Q: The target is ATP synthase subunit delta from Microgenomates group, and the binder is an 84-residue minibinder.
Target sequence: MSSLLLSKLSTKDDLDILKGELESLEGAIYQSKDKYNEIIRSDIRSWVSEIVHKESAGKDVTKYIKELKNEIETVPVLSACIGFEPSSSFIESVSGWLKKNVDDKLVVDIVLNTMLLGGVQLSYAGKYLDLSLRKKISKELENVNFSKS
Starting binder sequence: MEKEEEVDEDDEELKELEEVLIILQMLLQRMLRPRGPGGSSSRRRRRARRLKEIMQKLILLLIALYIRQTLRRERRRKRRRRRS

Backbone model:
């Protein structure tokens, strides 16, 4: 299953909102069809409900929601910490580049970390890259100790 | 020995970009530091905003280089697995 919902997600926050929306829809459908219709109309963002309506048409809605929830758990996240508050346009630029060049479903989580002395920290695909001044100083002190031996 | 020579060029580019970002971050911190009563001038705030824009572009470039390097390594690893 390849949902258009995932292509429209840009950030980790947006992904987390969608997860909550799908939990609400799943809970409502187990109560009644009337409750599902109520929730999708009132508690779900309009662009999400439009795509869900289109993609679930002619299908088992319960199965569609479960498959979508499973697909969401596989969404890759690129996380970054920087030493100043990121602008919205910067976050959009990073998301757009990643979607175009890496994975259309990739989302970003870019946050301020004032404890960085400088540089950036990145996390992607289970790999961590620390390009901060704090890390560089610690590594240089370690290298000095080795060269004395 | 073979791997380290090939990776050294890619690591060099990331290292150089990392050093530039650290220097620019230190400069940004100095520009945003309060100067006591009277505050900062609008000219310094404008320069700080321009510096942030430059730093954000360099961070995007760093992310792109890191991802490209990671994808190259994954493709090499997949090829070796298939041969064994």
């Amino acid at each position: 299953m390849s949902s258009l919902l995932l292509s429209k997600l840009s950030t980790k926050d947006d992904l987390d909102i969608l997860k909550g929306e799908l939990e609400s829809l799943e809970g409502a459908i187990y109560q009644s069809k009337d409750k599902y219709n109520e929730i999708i109309r009132s508690d779900i963002r309009s662009w999400v409900s439009e795509i869900v309506h289109k993609e679930s048409a002619g299908k088992d809605v319960t199965k569609y929601i479960k498959e979508l929830k499973n697909e969401i758990e596989t969404v890759p996240v690129l996380s970054a910490c920087i030493g100043f508050e990121p602008s919205s346009s910067f976050i959009e630029s990073v998301s757009g580049w990643l979607k175009k060049n890496v994975d259309d479903k990739l989302v970003v989580d870019i946050v301020l970390n004032t404890m960085l002395l400088g540089g950036v920290q990145l996390s992607y695909a289970g790999k961590y890259l620390d390009l901060s001044l704090r890390k560089k100083i610690s590594k240089e002190l370690e290298n000095v100790n080795f060269s004395k031996s | 020995m073979e791997k380290e020579e090939e990776v050294d060029e890619d690591d060099e580019e990331l290292k150089e970009l990392e050093e530039v970002l650290i220097i620019l971050q230190m400069l940004l911190q100095r520009m945003l530091r309060p100067r006591g009563p009277g505050g900062s001038s609008s000219r310094r705030r404008r320069r700080a905003r321009r510096l942030k824009e430059i730093m954000q572009k360099l961070i995007l470039l760093l992310i792109a280089l890191y991802i490209r390097q990671t994808l190259r390594r994954e493709r090499r690893r997949k090829r070796r697995r298939r041969r064994s």
Everything said here about structure or binding is a computed prediction; none of it was measured in an assay. Trial 1 makes the mutation M55Y, in the binder's helix 2. How does it fare?

A: The predicted effect is negative. In the starting design, the incumbent here, M55 rests against the target's F84, a loop residue. With Y55 the model no longer settles on a reliable placement, so the new contacts can't be read. One inference is that the bulkier, more rigid tyrosine fits less easily than flexible methionine beside F84. The incumbent keeps M55.

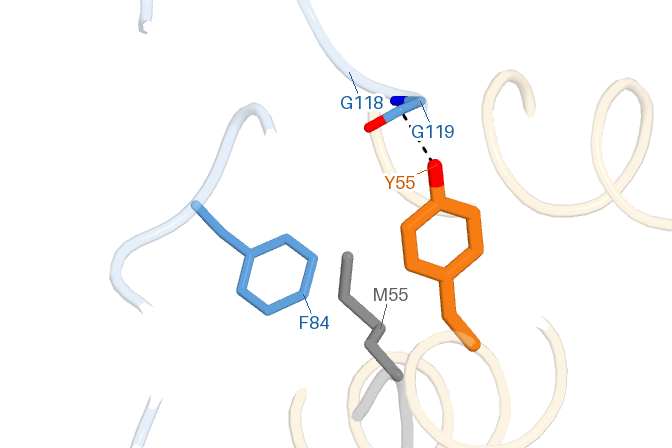
M55Y in close-up, with the old side chain in gray, the new one in orange and target residues F84, G118 and G119 in blue. Dashes in these pictures mark polar contacts in a single prediction; the discussion ignores those that don't recur across predictions.

Q: Trial 2 tests K52F, one helical turn earlier in helix 2. What is predicted?

A: This one is negative too. K52 lies along the target's F84 in the incumbent, while F52 leaves the model without a trustworthy pose. Lysine can cover an aromatic ring with its chain and keep its charge in water; phenylalanine has no polar end, which may suit this spot less well. K52 stays.

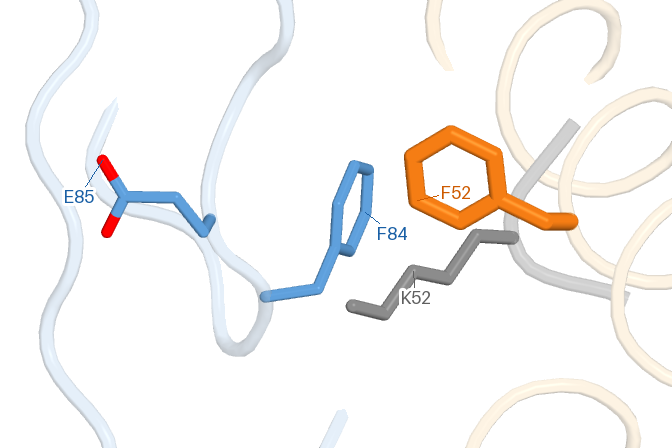
K52F in close-up, with target residues F84 and E85.

Q: Trial 3 moves to helix 1 with I23A. Does trimming that side chain matter?

A: Hardly: the predicted effect is neutral. Neither I23 nor A23 makes a steady contact with the target, which probably explains the small response. The salt bridge between the binder's E19 and the target's K136 does disappear from the model, yet the ranking barely moves. The mutation is not carried forward.

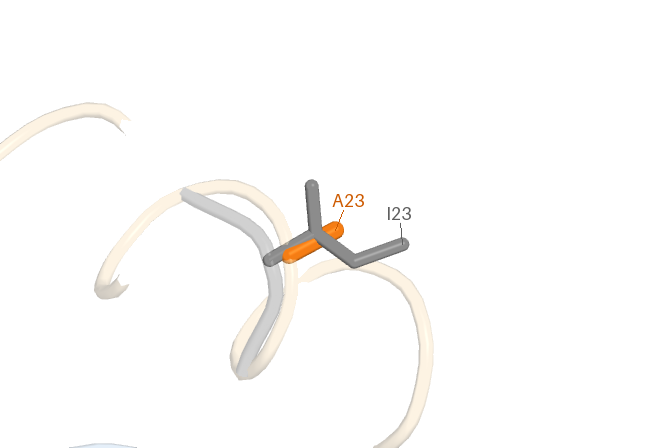
I23A in close-up, where no target residue is close enough to be drawn.

Q: Trial 4 is Q56E, in helix 2. What does exchanging the amide for an acid do?

A: The predicted effect is positive, and E56 joins the incumbent. Q56 already touches the target's F84 and F90 and hydrogen-bonds to S87, through both that residue's backbone and its side chain. E56 keeps all of these contacts. The two side chains are nearly the same size, so the gain may come from the negative charge strengthening the hydrogen bonds. Elsewhere, the binder's E18 gains a salt bridge with K136 while M26 loses its contact with L133; whether either shift contributes is unclear.

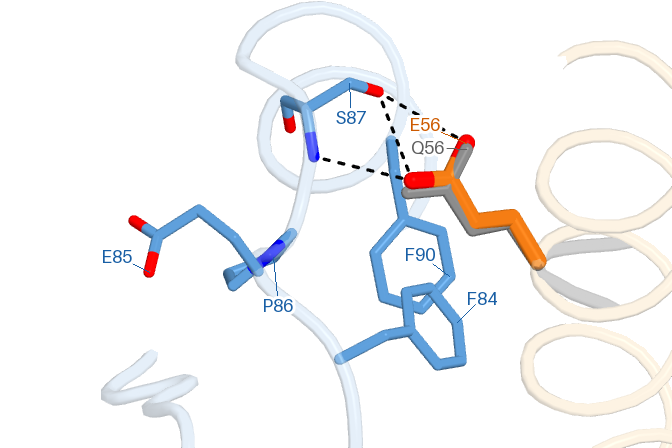
Q56E in close-up, with target residues F84, E85, P86, S87 and F90.

Q: Trial 5 puts a polar side chain in helix 1 with L28Q. What follows?

A: No real change is predicted. L28 sits against the target's F84, and Q28 only grazes it. At the same time the binder's L21 picks up a contact with G119, and Q25 a hydrogen bond to the backbone of G119. Those gains may offset the weaker contact at F84, though the model can't separate the contributions. The incumbent keeps L28.

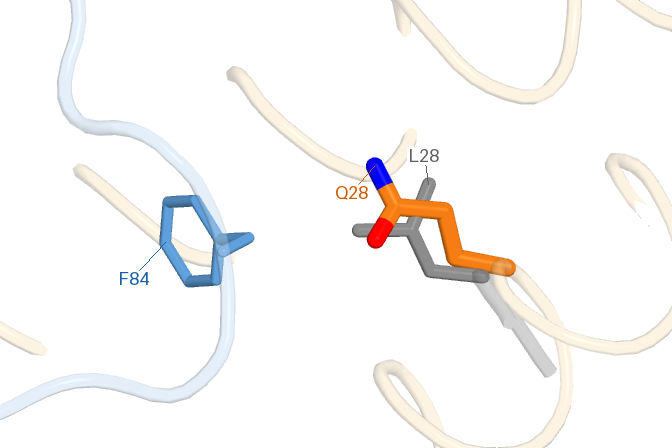
L28Q in close-up, with target residue F84.

Q: Trial 6 returns to position 56 with E56R, which reverses the charge. How is it ranked?

A: Strongly negative. E56 holds S87 by hydrogen bonds and touches F84 and F90; with R56 the model loses any dependable pose. Arginine is longer and carries the opposite charge, so it probably can't reproduce the compact contact that glutamine and glutamate both make. E56 remains.

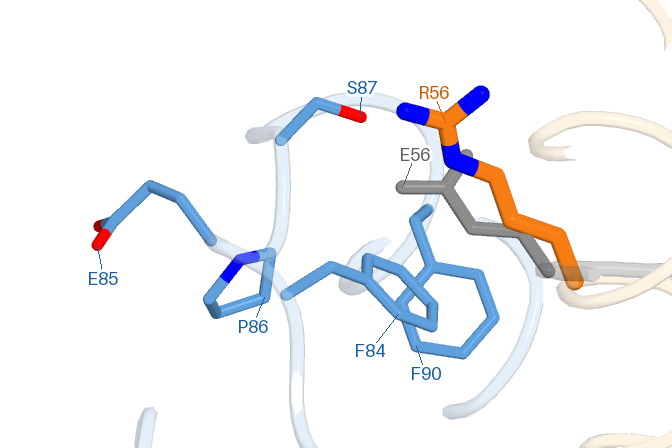
E56R in close-up, with target residues F84, E85, P86, S87 and F90.

Q: Trial 7 is I22T, in helix 1. Does a smaller, partly polar side chain help?

A: It makes little difference in the prediction. I22 lies against the target's L133 and K136, and T22 keeps only the L133 contact. Threonine's hydroxyl finds no hydrogen bond to the target here, so there is no visible gain to set against the lost contact. I22 stays in the incumbent.

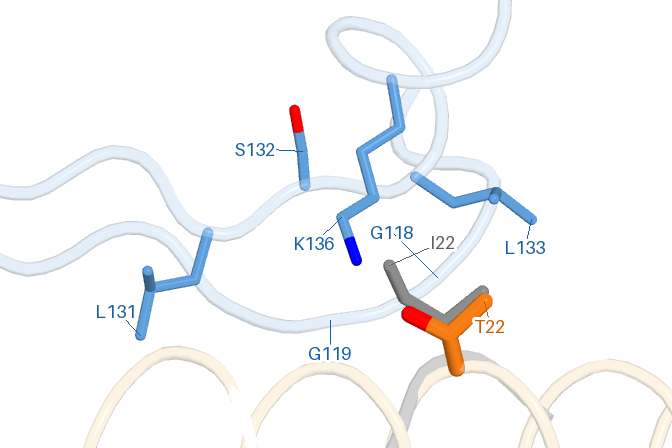
I22T in close-up, with target residues G118, G119, L131, S132, L133 and K136.

Q: Trial 8 tries E56H, another replacement for the acid in helix 2. What is the verdict?

A: The predicted effect is again strongly negative, and again no reliable pose emerges. Histidine can hydrogen-bond, but its ring has a different shape from glutamate's side chain and lacks the negative charge. That may be why it fails to stand in for E56 at S87, F84 and F90. The mutation is dropped.

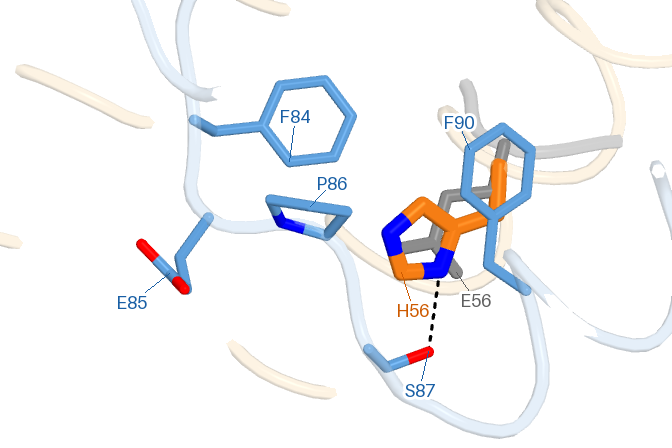
E56H in close-up, with target residues F84, E85, P86, S87 and F90.

Q: Trial 9 is R73K, farther along helix 2. Does one positive side chain replace another smoothly?

A: Yes, in the sense that the predicted effect is neutral. R73 has no steady contact with the target, and K73 comes only marginally close to K127. Since both binder side chains are positive, and K127 is too, little attraction would be expected from the swap. M26 regains its contact with L133, without a visible benefit. R73 is retained.

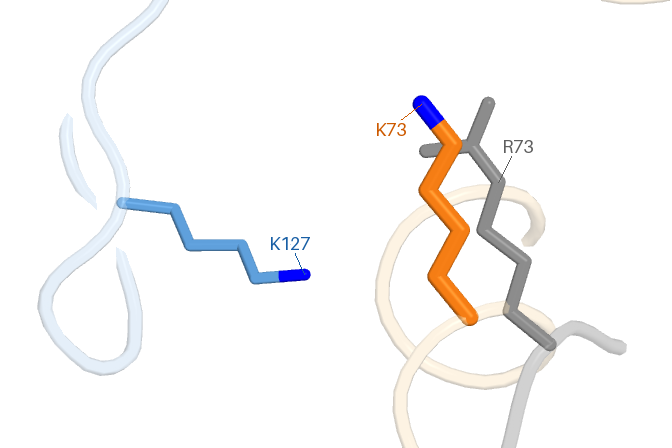
R73K in close-up, with target residue K127.

Q: Trial 10 goes back to helix 1 with I22H. What does an aromatic, polar ring do there?

A: The effect is positive, and H22 enters the incumbent alongside E56. I22 made only side-chain contacts with L133 and K136. H22 keeps both, adds S132, and hydrogen-bonds to the backbone of L131 and L133, in a target strand. Those hydrogen bonds are the likeliest source of the gain, since neither isoleucine nor threonine makes them. The salt bridge between E18 and K136 is lost, evidently at no net cost in the prediction.

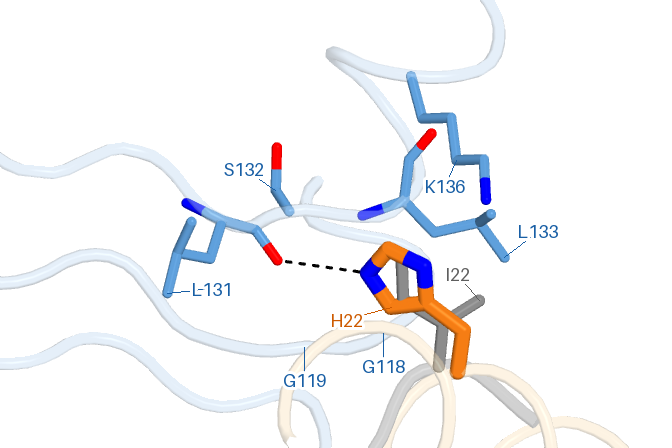
I22H in close-up, with target residues G118, G119, L131, S132, L133 and K136.

Q: Trial 11 is E19R, a charge reversal in helix 1. How does that rank?

A: Negative. E19 has only a marginal contact with the target's K136 in the incumbent, and R19 has no steady contact at all. Arginine and K136 are both positive, so repulsion is a plausible cause. E19 stays.

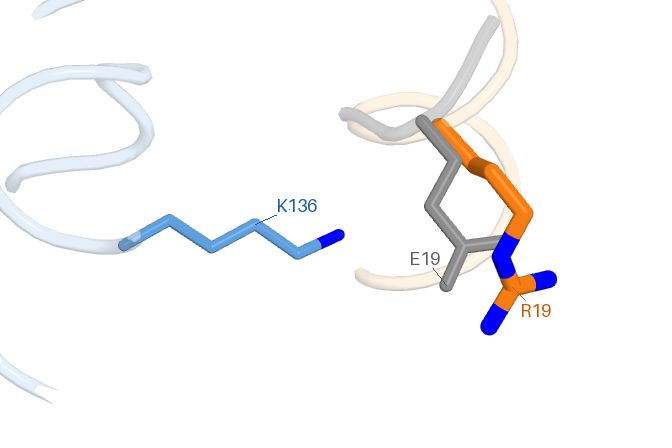
E19R in close-up, with target residue K136.

Q: Trial 12 changes Q69T, in helix 2. Is there an effect?

A: There is, and it is negative, but the contacts don't explain it. Neither Q69 nor T69 steadily touches the target in these models, and the one listed change is a gain, L21 against G119. The incumbent keeps Q69.

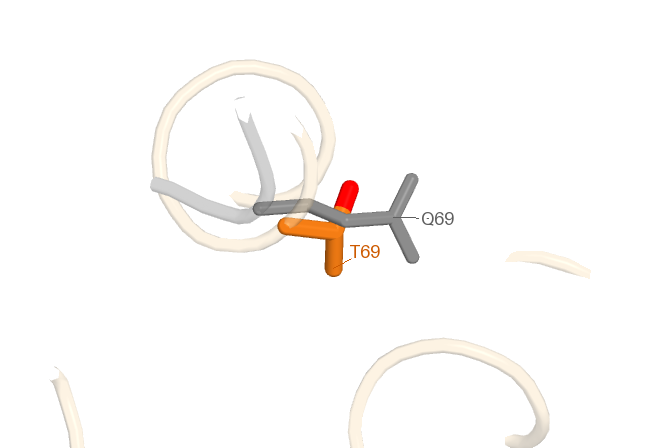
Q69T in close-up, where no target residue is close enough to be drawn.

Q: Trial 13 revisits position 55 with M55E. Can an acid work beside F84?

A: The prediction is strongly negative. E55 still touches F84, as M55 does, but a charged group is probably a poor partner for that nonpolar ring. Around it, Q25 loses its hydrogen bond and contact with G83, and L60 exchanges W97 for S93. New contacts, K52 hydrogen-bonding to the backbone of E85 and I59 touching V120, don't rescue the ranking. M55 is kept.

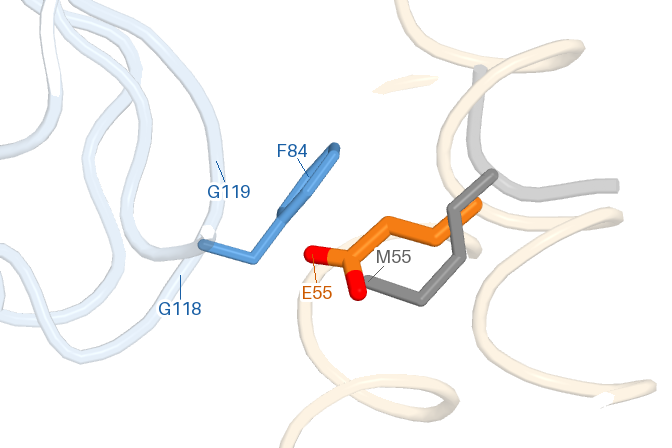
M55E in close-up, with target residues F84, G118 and G119.

Q: Trial 14 is Q25F, in helix 1. What happens when the amide becomes an aromatic ring?

A: The design drops sharply in the predicted ranking. Q25 hydrogen-bonds to the backbone of the target's G83 and lies against G83 and G118. F25 touches G118 and G119 instead and can't form that hydrogen bond, which likely accounts for part of the loss. H22 also gives up its hydrogen bond to the backbone of L133, while contacts gained by H22, M26 and K52 don't compensate. Q25 remains.

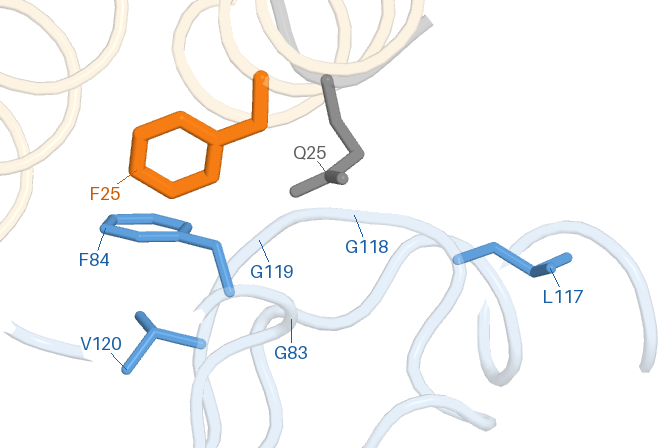
Q25F in close-up, with target residues G83, F84, L117, G118, G119 and V120.

Q: Trial 15 makes a small change in helix 2, I63V. Does one missing carbon matter?

A: According to the prediction, it matters a great deal, and the effect is strongly negative. I63 spans the target's V94 and L122; V63 reaches only L122. The shorter side chain probably leaves a gap beside V94. L21 gains a contact with G119, but the incumbent still wins with I63.

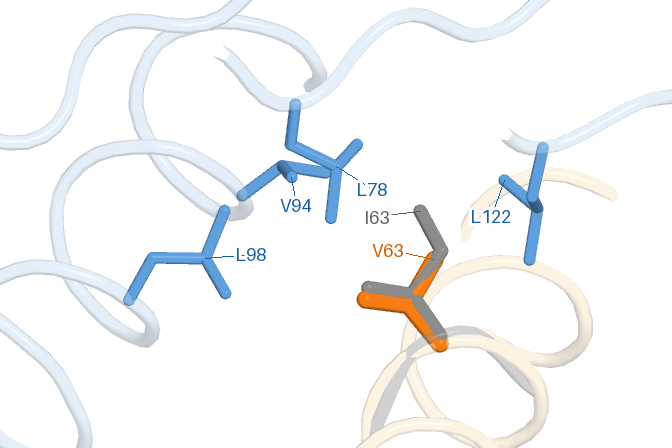
I63V in close-up, with target residues L78, V94, L98 and L122.

Q: Trial 16 is Y66L, also in helix 2. Is the tyrosine replaceable by a plain nonpolar side chain?

A: Not in this model, where the effect is strongly negative. Both Y66 and L66 lie against L122 and L129, but only Y66 also hydrogen-bonds to the backbone of K127. Leucine has no polar group to make that bond, a likely reason for the drop. H22 loses its contact with S132 as well. Y66 is retained.

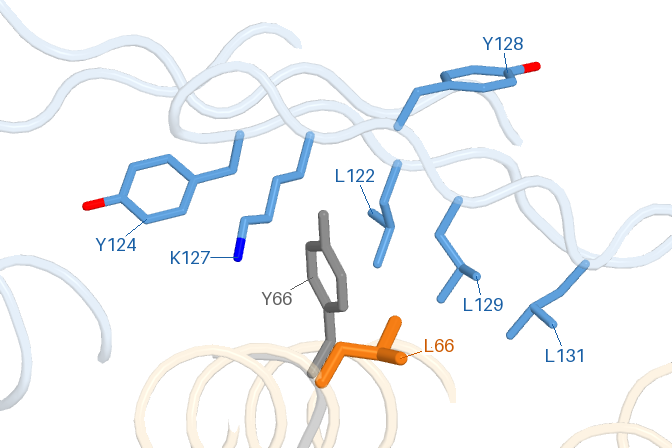
Y66L in close-up, with target residues L122, Y124, K127, Y128, L129 and L131.

Q: Trial 17 tests E56F, placing a ring near the target's F84 and F90. Does that pay off?

A: No; the predicted effect is strongly negative and the model offers no pose to rely on. Phenylalanine might seem suited to two aromatic neighbors, but it can't hydrogen-bond to S87 as E56 does. That lost ability is the simplest explanation. The incumbent still carries E56.

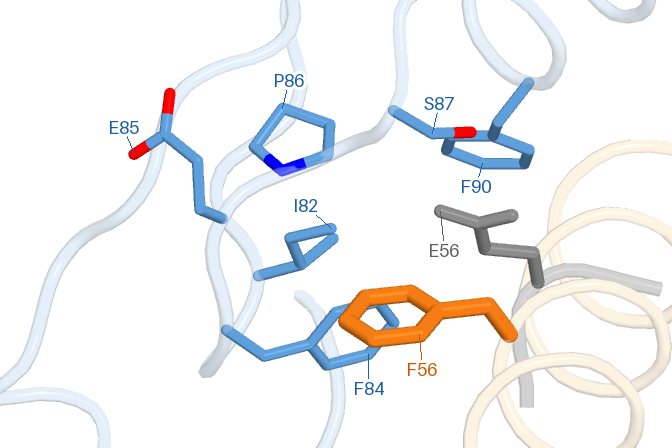
E56F in close-up, with the variant laid onto the earlier design's pose and target residues I82, F84, E85, P86, S87 and F90.

Q: Trial 18 is A64K, in helix 2. What does a long, charged side chain do in place of a small one?

A: Its predicted effect is positive, so K64 joins H22 and E56 in the incumbent. Both A64 and K64 contact the target's W97. Lysine offers a longer chain and a positive charge, which can interact well with an aromatic ring; that may be the advantage. Nearby, I67 gains L98 and T70 gains K127, while L60 lets go of W97.

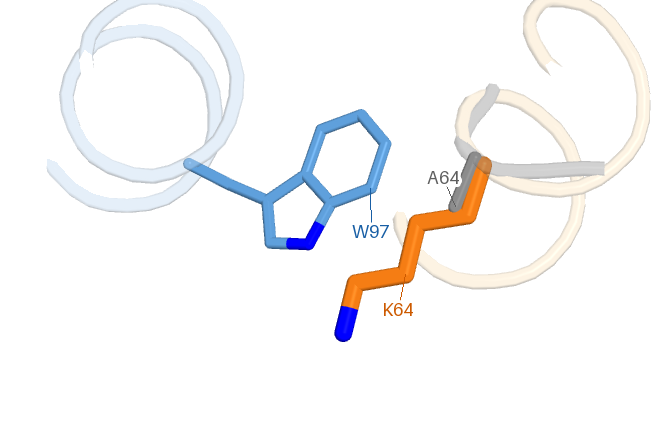
A64K in close-up, with target residue W97.

Q: Trial 19 follows with K64L, which keeps some length but removes the charge. How does it compare?

A: Strongly negative. L64 still touches W97, so the contact itself isn't enough. Leucine lacks lysine's charge, which fits the idea that the charge matters here. The loss may also reflect neighboring changes: I67 drops its contacts with W97 and L98, and L28 its contact with F84. K64 stays.

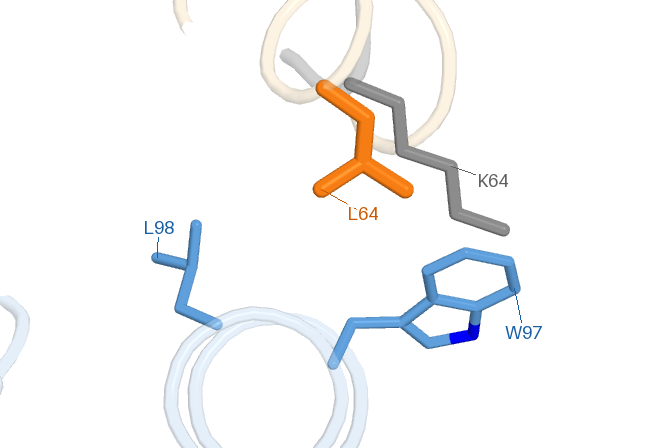
K64L in close-up, with target residues W97 and L98.

Q: With every trial told, which design stands best?

A: It is the incumbent carrying Q56E+I22H+A64K, predicted to be far better than the start, with a confidently modelled interface.
Final binder sequence: MEKEEEVDEDDEELKELEEVLHILQMLLQRMLRPRGPGGSSSRRRRRARRLKEIMEKLILLLIKLYIRQTLRRERRRKRRRRRS

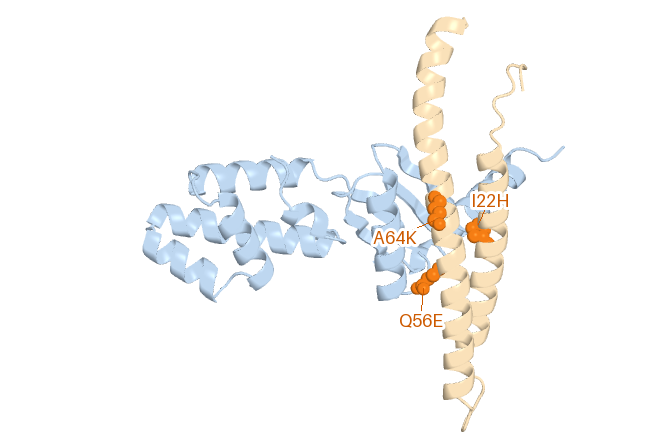
The whole final complex, with the target in pale blue, the binder in pale orange and the side chains that differ from the start as orange spheres.

Q: What, then, does this target want from a binder?

A: The predictions favor two helices that combine a close nonpolar fit with a few well-placed polar groups. In helix 2, position 56 wants a compact acid that hydrogen-bonds to S87 beside F84 and F90. Glutamine is a weaker substitute, while arginine, histidine and phenylalanine are best avoided. Position 55 favors methionine against F84 over tyrosine or an acid, and position 52 favors lysine over phenylalanine.

Farther along, position 63 needs isoleucine's full reach to V94 and L122, and position 66 needs tyrosine's mix of ring and hydroxyl near L122, L129 and K127. At position 64, lysine beside W97 is preferred to alanine or leucine, probably for its charge. Glutamine is favored over threonine at position 69, for reasons the contacts leave open.

In helix 1, position 22 favors histidine, which can hydrogen-bond to the strand backbone at L131 and L133; isoleucine and threonine rank alike below it. Position 25 favors glutamine, which reaches the backbone of G83, over phenylalanine. Near K136, position 19 is better acidic than positive.

Positions 23, 28 and 73 tolerate the single changes tried, so they look like freer places to adjust other properties. The nonpolar contacts of I59, L62 and I67 also look important in the final model, but no trial changes them directly. The broad caution is that touching the right target residue is not enough: E55, L64 and L66 all do so, and all are predicted to be much worse.